Biochemist: The target is a phage tail protein from Enterococcus, possibly one domain of it: MYIFKKGDPDYHVQLNDNFKELSDGKVSKTGNETITGIKNFTGKLQVAGNDVLTTIKTDPLWSGAWMMNAVQSVTPKKKITDCQTGWVLVFQGWDSSTSSSSNSIFHFFHIPKAHAVHFGGRGINLQISDWKGANRGIKYVYVNDTTIKGHEMNGTAPNNTVVMTRVFEY

The starting minibinder is: SYVEYDERTPDQRKEFDSFAKQSAEFQARFDVLYEKEKAAKSDEDKAAVQAEFKALRKEYKPADEKYSAFVKRIAQ

Predicted structure:
């Protein structure tokens, strides 16, 4: 781009060249454009009035090892309605010999945030099994905007083979 | 929310409330350990946190068993 100096002759030539350079280099409001390089949008980016989904950090909103019986209630660090789509509840096998979760028999349940909006925290059925699909059971949990509440049958056979260990944002 | 409160005596409801309070107290203690585990960087600190978990689980187990026995006792 030309940089003007006081007293430059025929500066209209350089001025028009500068305008052409800017016109050729601009991004149009219409038509197809290719944008290269990293662009950081510090605010929300929307498409047709809808928010664009972003990468979700893998830090859990809650960690533990609960049967989710009637005296067990979990408040994840983030409300379900503040999440992009909802919560993922993670259940893992229960090892009664160590009184802790095992690194096996994983169950992942996506709870849409729409449940909190439309169904007022009513209970949901989560189908579970242990190793090789034996001892099939149900975890029944009440999910509202802030809280996952357990049920007394979750701590009794055949429903007591797994424990909730994580809640993630999804 | 299906809670069968109309089938429980006042003494059974009081006992349930005591278990709920105990559960909340254990949950708070476990939550502290999960934060310590997240923050532990050295192998020594990680091992110390795991020893704290083991001790707390040992304390929790009989409390959980008493609750399970209560649930069985009041069930039909």
């Amino acid at each position: 781009m030309y940089i003007f100096k006081k007293g430059d002759p025929d500066y209209h030539v350089q001025l028009n060249d500068n305008f052409k350079e800017l016109s050729d280099g601009k991004v149009s409001k219409t038509g197809n454009e290719t944008i290269t390089g990293i662009k950081n949008f510090t605010g929300k980016l929307q498409v047709a009035g809808n928010d664009v989904l972003t990468t979700i950090k893998t830090d859990p909103l809650w960690s533990g090892a609960w049967m989710m019986n009637a005296v067990q209630s979990v408040t994840p660090k983030k409300k379900i309605t503040d999440c992009q789509t909802g919560w993922v509840l993670v259940f893992q096998g229960w090892d009664s010999s160590t009184s802790s979760s095992s690194n096996s028999i994983f169950h992942f349940f996506h709870i849409p945030k729409a449940h909190a909006v439309h169904f007022g925290g009513r209970g949901i059925n989560l189908q579970i099994s242990d190793w090789k699909g034996a001892n099939r059971g149900i975890k029944y949990v009440y999910v509202n905007d802030t809280t996952i509440k357990g049920h007394e049958m979750n701590g009794t056979a055949p429903n007591n083979t797994v424990v909730m260990t994580r809640v993630f944002e999804y | 929310s299906y809670v069968e409160y109309d089938e429980r005596t006042p003494d059974q409801r009081k006992e349930f409330d005591s278990f709920a309070k105990q559960s909340a107290e254990f949950q708070a203690r476990f939550d502290v350990l999960y934060e310590k585990e997240k923050a532990a960087k050295s192998d020594e600190d990680k091992a110390a946190v795991q020893a704290e978990f083991k001790a707390l689980r040992k304390e929790y187990k009989p409390a959980d068993e008493k609750y399970s026995a209560f649930v069985k006792r009041i069930a039909q």

Structural biologist: All structures and binding effects here are computed, and would need confirming by experiment.

Biochemist: What comes of mutating the binder from F to L at position 16 and Q to L at 27?

Structural biologist: Predicted affinity falls sharply, and no reliable pose emerges. In helix 1, F16 lay against target A70 and V71, while Q27 touched target W66 and hydrogen-bonded to the S73 backbone. Leucine offers neither the ring nor the amide, so either loss could matter.

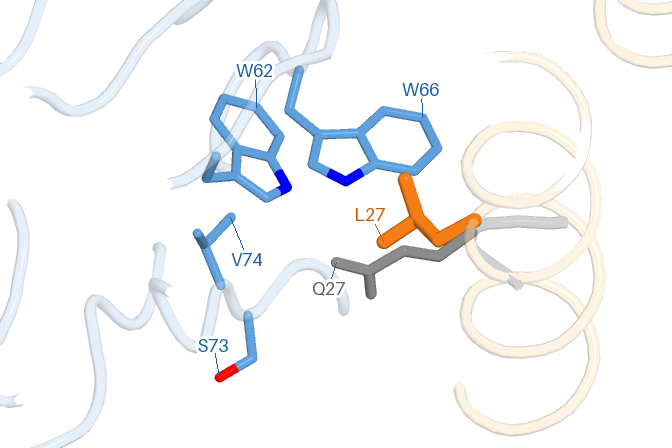
Q to L at 27, overlaid on the starting pose near target W66 and S73, with the old side chain gray, the new orange and target residues blue. Dashes in these pictures mark polar contacts in a single prediction; the text counts only contacts that most of the models share.

Biochemist: And Y to R at position 67?

Structural biologist: It ranks far lower, with no dependable placement. This helix 2 tyrosine rested on target N69 and V71, and a flexible, charged arginine probably cannot replace its flat ring.

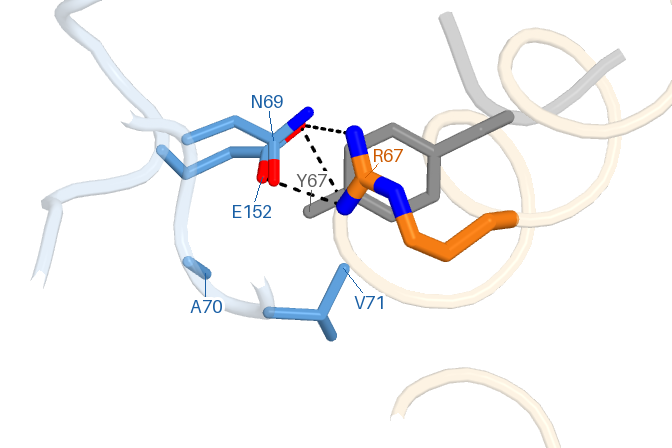
Y to R at 67, with target N69 and V71.

Biochemist: What about Y to F at 34, K to I at 61 and Y to H at 67?

Structural biologist: Computed binding drops steeply, leaving the pose uncertain. Phenylalanine lacks the hydroxyl for Y34's hydrogen bond to the target G64 backbone, and histidine shrinks the ring at 67. K61 only grazed target S96 and S99. The effects cannot be separated.

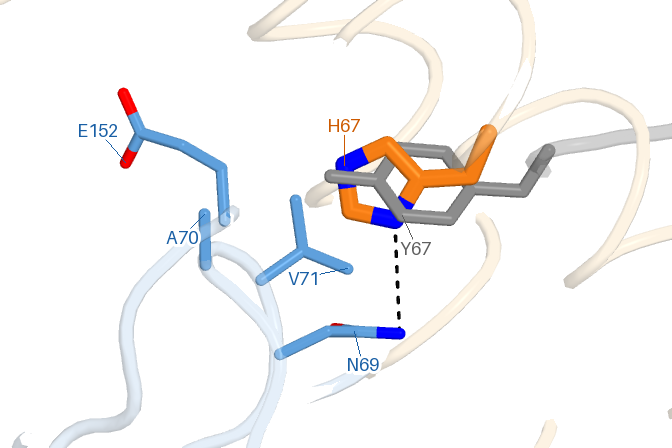
Y to H at 67, with target N69 and V71.

Biochemist: Next, R to S at 8, A to F at 20 and R to M at 57?

Structural biologist: The trio ranks much lower and finds no convincing pose. R8, in the N-terminal loop, had a salt bridge with target E152, A20 touched target V71, and helix 2's R57 met target S100. Removing two charges or adding a bulky ring might be responsible.

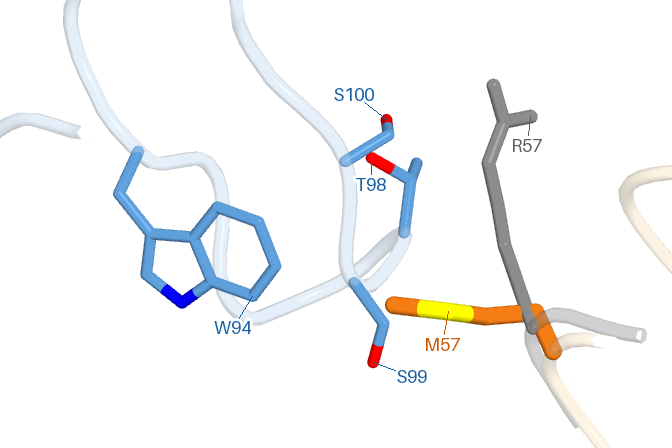
R to M at 57, overlaid on the starting pose near target W94, S99 and S100.

Biochemist: How does S to V at position 23 fare?

Structural biologist: Predicted affinity rises, making this the template. The helix 1 serine touched target V71 and hydrogen-bonded to its backbone; valine instead nestles against target W66, V71 and Q72. Broader nonpolar contact apparently outweighs losing that bond and binder Q27's bond to target S73.

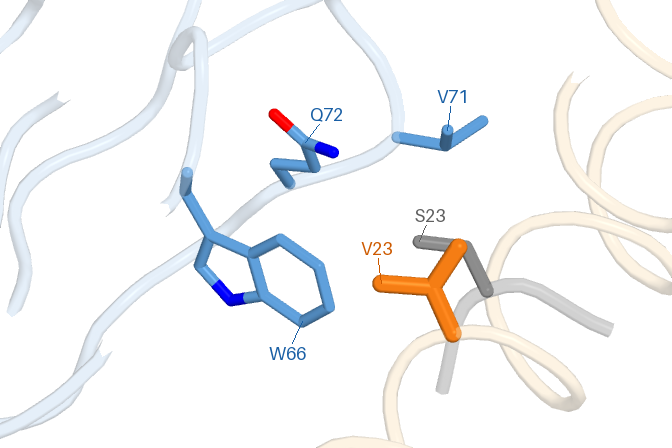
S to V at 23, with target W66, V71 and Q72.

Biochemist: On that template, E to R at 4, A to G at 20 and R to Y at 57?

Structural biologist: Computed binding goes far down, without a trustworthy pose. E4 and R57 only brushed target H151 and S99, respectively, so their contacts explain little. Glycine removes the methyl touching target V71 and may loosen helix 1.

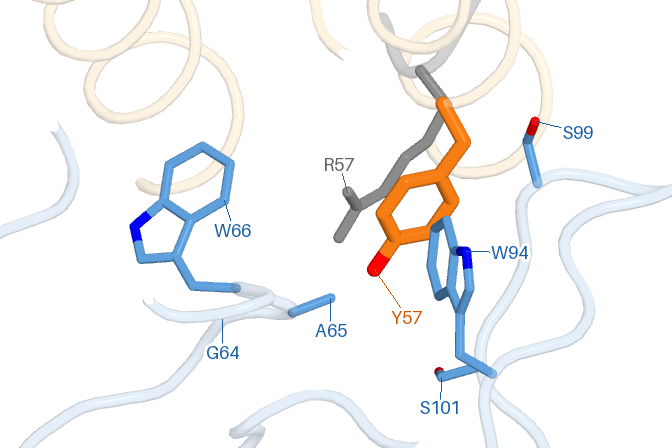
R to Y at 57, with target A65, W94 and S99.

Biochemist: Then K to R at 38, Y to I at 60 and V to R at 71?

Structural biologist: This ranks lower. In helix 2, I60 still meets target W66 but loses tyrosine's hydrogen bond to target Q72. R38 stays peripheral, and the binder's E35 loses its salt bridge with target K77. A new one between binder R71 and target E152 seemingly fails to compensate.

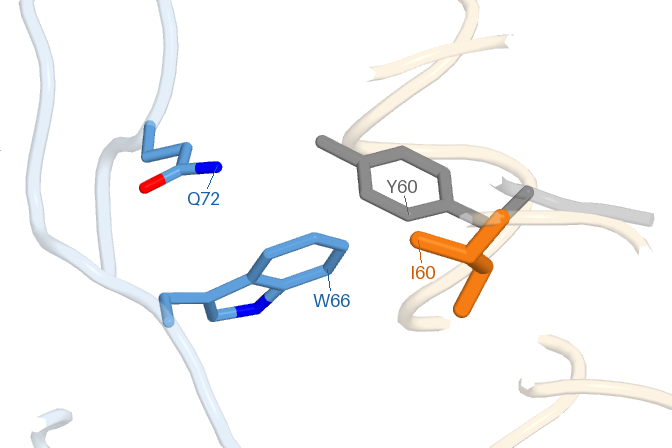
Y to I at 60, with target W66 and Q72.

Biochemist: What does F to W at position 30 do?

Structural biologist: Predicted affinity holds about level, and the template stays. The helix 1 ring trades target W66 for S63, G64 and A65, hydrogen-bonding to S63. Meanwhile binder Y34 loses its hold on target G64, so gains and losses may cancel.

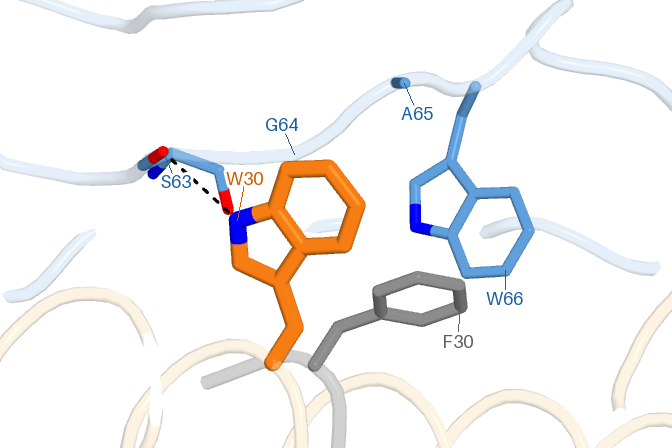
F to W at 30, with target S63 through W66.

Biochemist: And Q to H at 27 with E to D at 35?

Structural biologist: The pair ranks far lower, with no settled pose. Q27 touched and hydrogen-bonded to target W66, and E35 paired with target K77. Rigid histidine and shorter aspartate may not reach those partners.

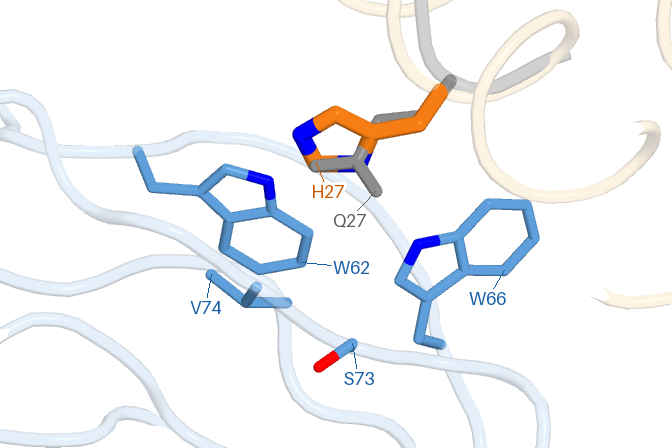
Q to H at 27, overlaid on the template's pose near target W62 and W66.

Biochemist: What about R to M at 8, A to K at 20 and S to R at 68?

Structural biologist: Computed binding goes up, and all three join the template. K20 touches target V71 as alanine did, while positions 8 and 68 make no lasting contact before or after. Binder Y2 now lies against target H151 and M153, hydrogen-bonding to H151. The benefit may be indirect, and no single mutation can be credited.

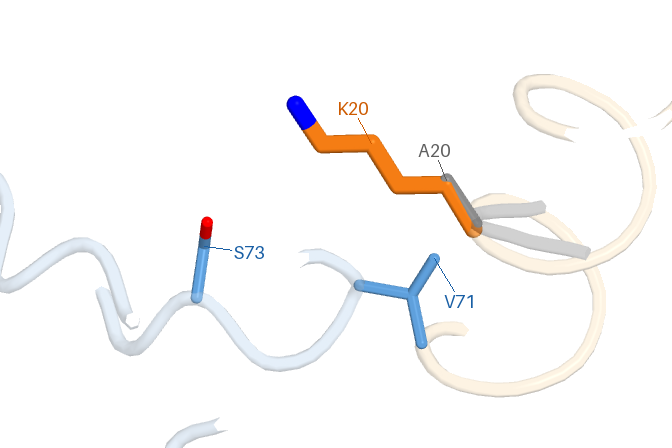
A to K at 20, with target V71 and S73.

Biochemist: Now F to L at 16 with D to E at 64?

Structural biologist: Predicted affinity falls a long way. Leucine keeps target V71 but loses A70, suggesting it covers this nonpolar patch less well. Position 64 loses a faint contact with target N69, and binder K38's salt bridge with target D59 also disappears.

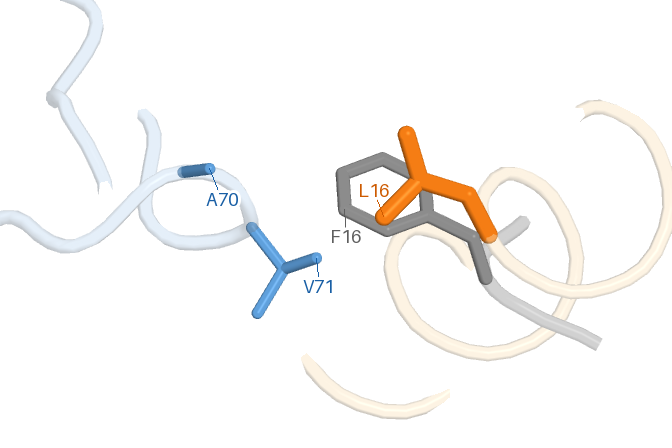
F to L at 16, with target A70 and V71.

Biochemist: And E to D at 4, F to W at 16 and F to T at 30?

Structural biologist: That ranks much lower. W16 retains target A70 and V71, and positions 4 and 30 were only lightly engaged, so direct contacts explain little. Binder Q27 loses packing on target W66, and Y34 lets go of target G64, perhaps reflecting a shift of helix 1.

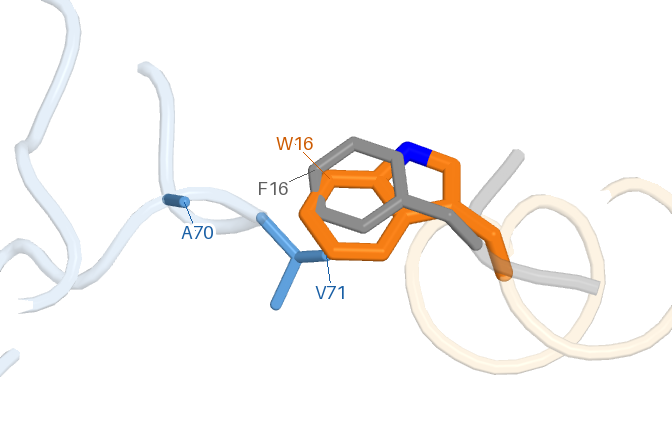
F to W at 16, with target A70 and V71.

Biochemist: What follows from Y to G at 34 and V to A at 71?

Structural biologist: The design ranks higher and becomes the template. Both mutations shed contacts: position 34 with target G64 and most of S63, and binder position 71 with most of target E152. But binder F26 gains target W66, F30 gains G64, and E37 forms a salt bridge with target R166. Less bulk may let the helices settle differently, though neither mutation appears alone.

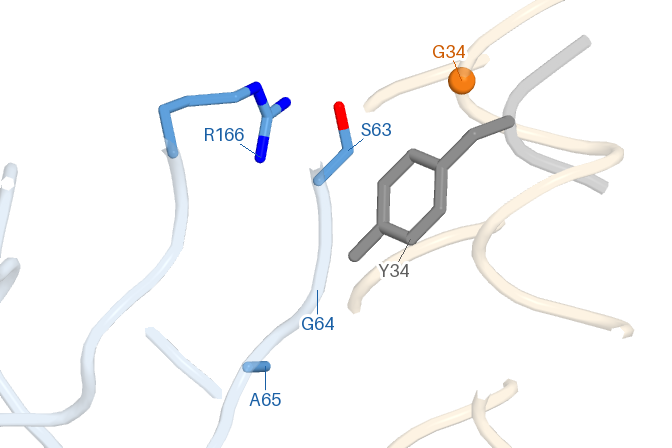
Y to G at 34, with target S63, G64 and R166.

Biochemist: Then Y to K at 2 and Q to W at 50?

Structural biologist: Computed binding goes down heavily. Y2 hydrogen-bonded to target H151 and covered H151, E152 and M153; lysine merely touches H151. In helix 2, W50 leans on target R166, which glutamine hardly reached. The lost tyrosine contacts seem the likelier cause.

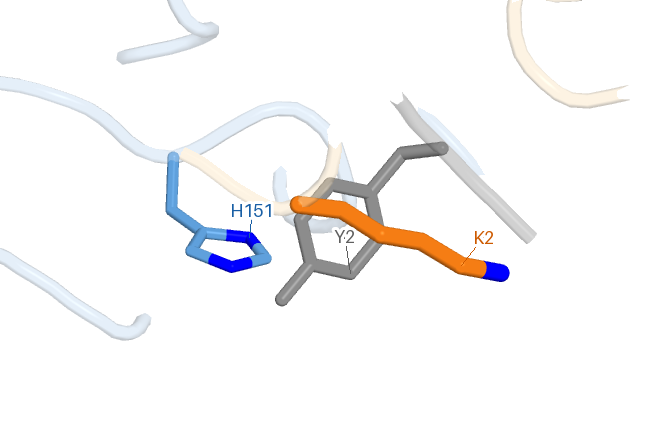
Y to K at 2, with the old binder overlaid on the new pose beside target H151.

Biochemist: How about Q to A at position 27?

Structural biologist: Predicted affinity falls steeply, and the pose becomes unreliable. In this template Q27 rests on target W62 and hydrogen-bonds to W62, W66 and the S63 backbone. Alanine cannot supply that network, and the earlier leucine and histidine variants also fit a need for glutamine's amide.

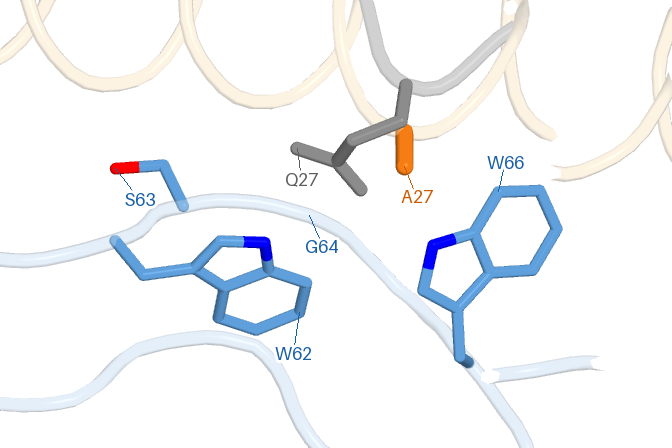
Q to A at 27, overlaid on the template's pose near target W62, S63 and W66.

Biochemist: And E to F at 37, R to L at 57 and Y to F at 67?

Structural biologist: It ranks far lower, with no credible pose. The mutations remove the groups behind three polar links to the target: E37 to R166, R57 to the A65 backbone, and Y67 to E152. Any could contribute.

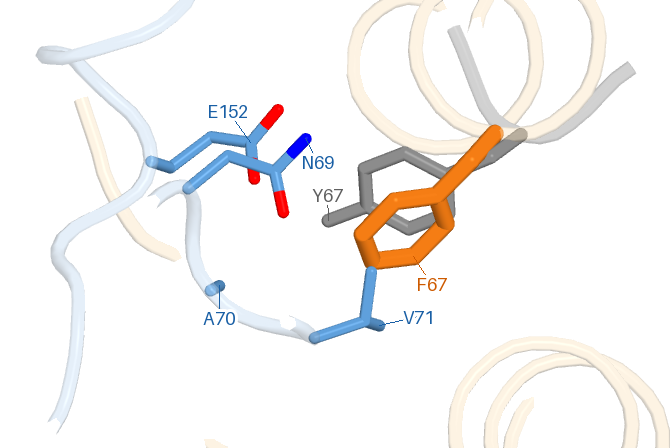
Y to F at 67, overlaid on the template's pose near target N69, V71 and E152.

Biochemist: Which design comes out best?

Structural biologist: The template from round 13, carrying M8, K20, V23, G34, R68 and A71. It ranks far higher than the start, with a confidently predicted interface: SYVEYDEMTPDQRKEFDSFKKQVAEFQARFDVLGEKEKAAKSDEDKAAVQAEFKALRKEYKPADEKYRAFAKRIAQ

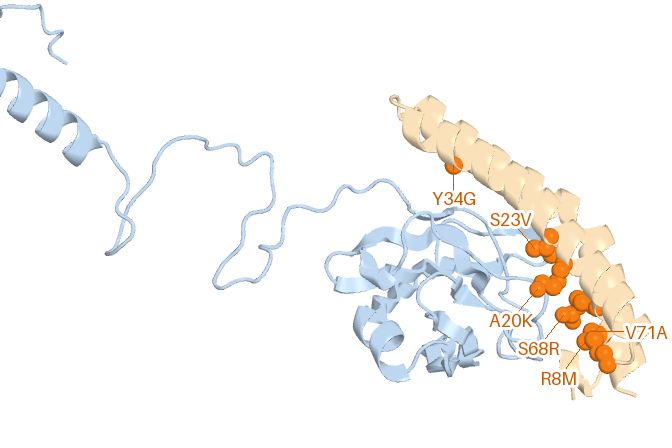
The final complex, with the target pale blue, the binder pale orange and mutated side chains as orange spheres.

Biochemist: So what does this target want from a binder?

Structural biologist: The predictions favor nonpolar cover over target W66, A70 and V71, supplied by binder F16, V23, F26, F30 and Y60. Single mutations give the clearest support for valine at 23, glutamine at 27 beside the target's tryptophans, and tyrosine at 67 against target N69, V71 and E152.

With less certainty, they favor binder Y2 on target H151 and M153, R57 against target A65 and W94, and complementary charges: binder E35, E37 and K38 facing target K77, R166 and D59. Small residues at binder positions 34 and 71 help as a pair, and position 30 tolerates tryptophan in an earlier template.

Avoid replacing binder F16, Q27, R57 or Y67: every variant that does so ranks far lower, although most carry other mutations too.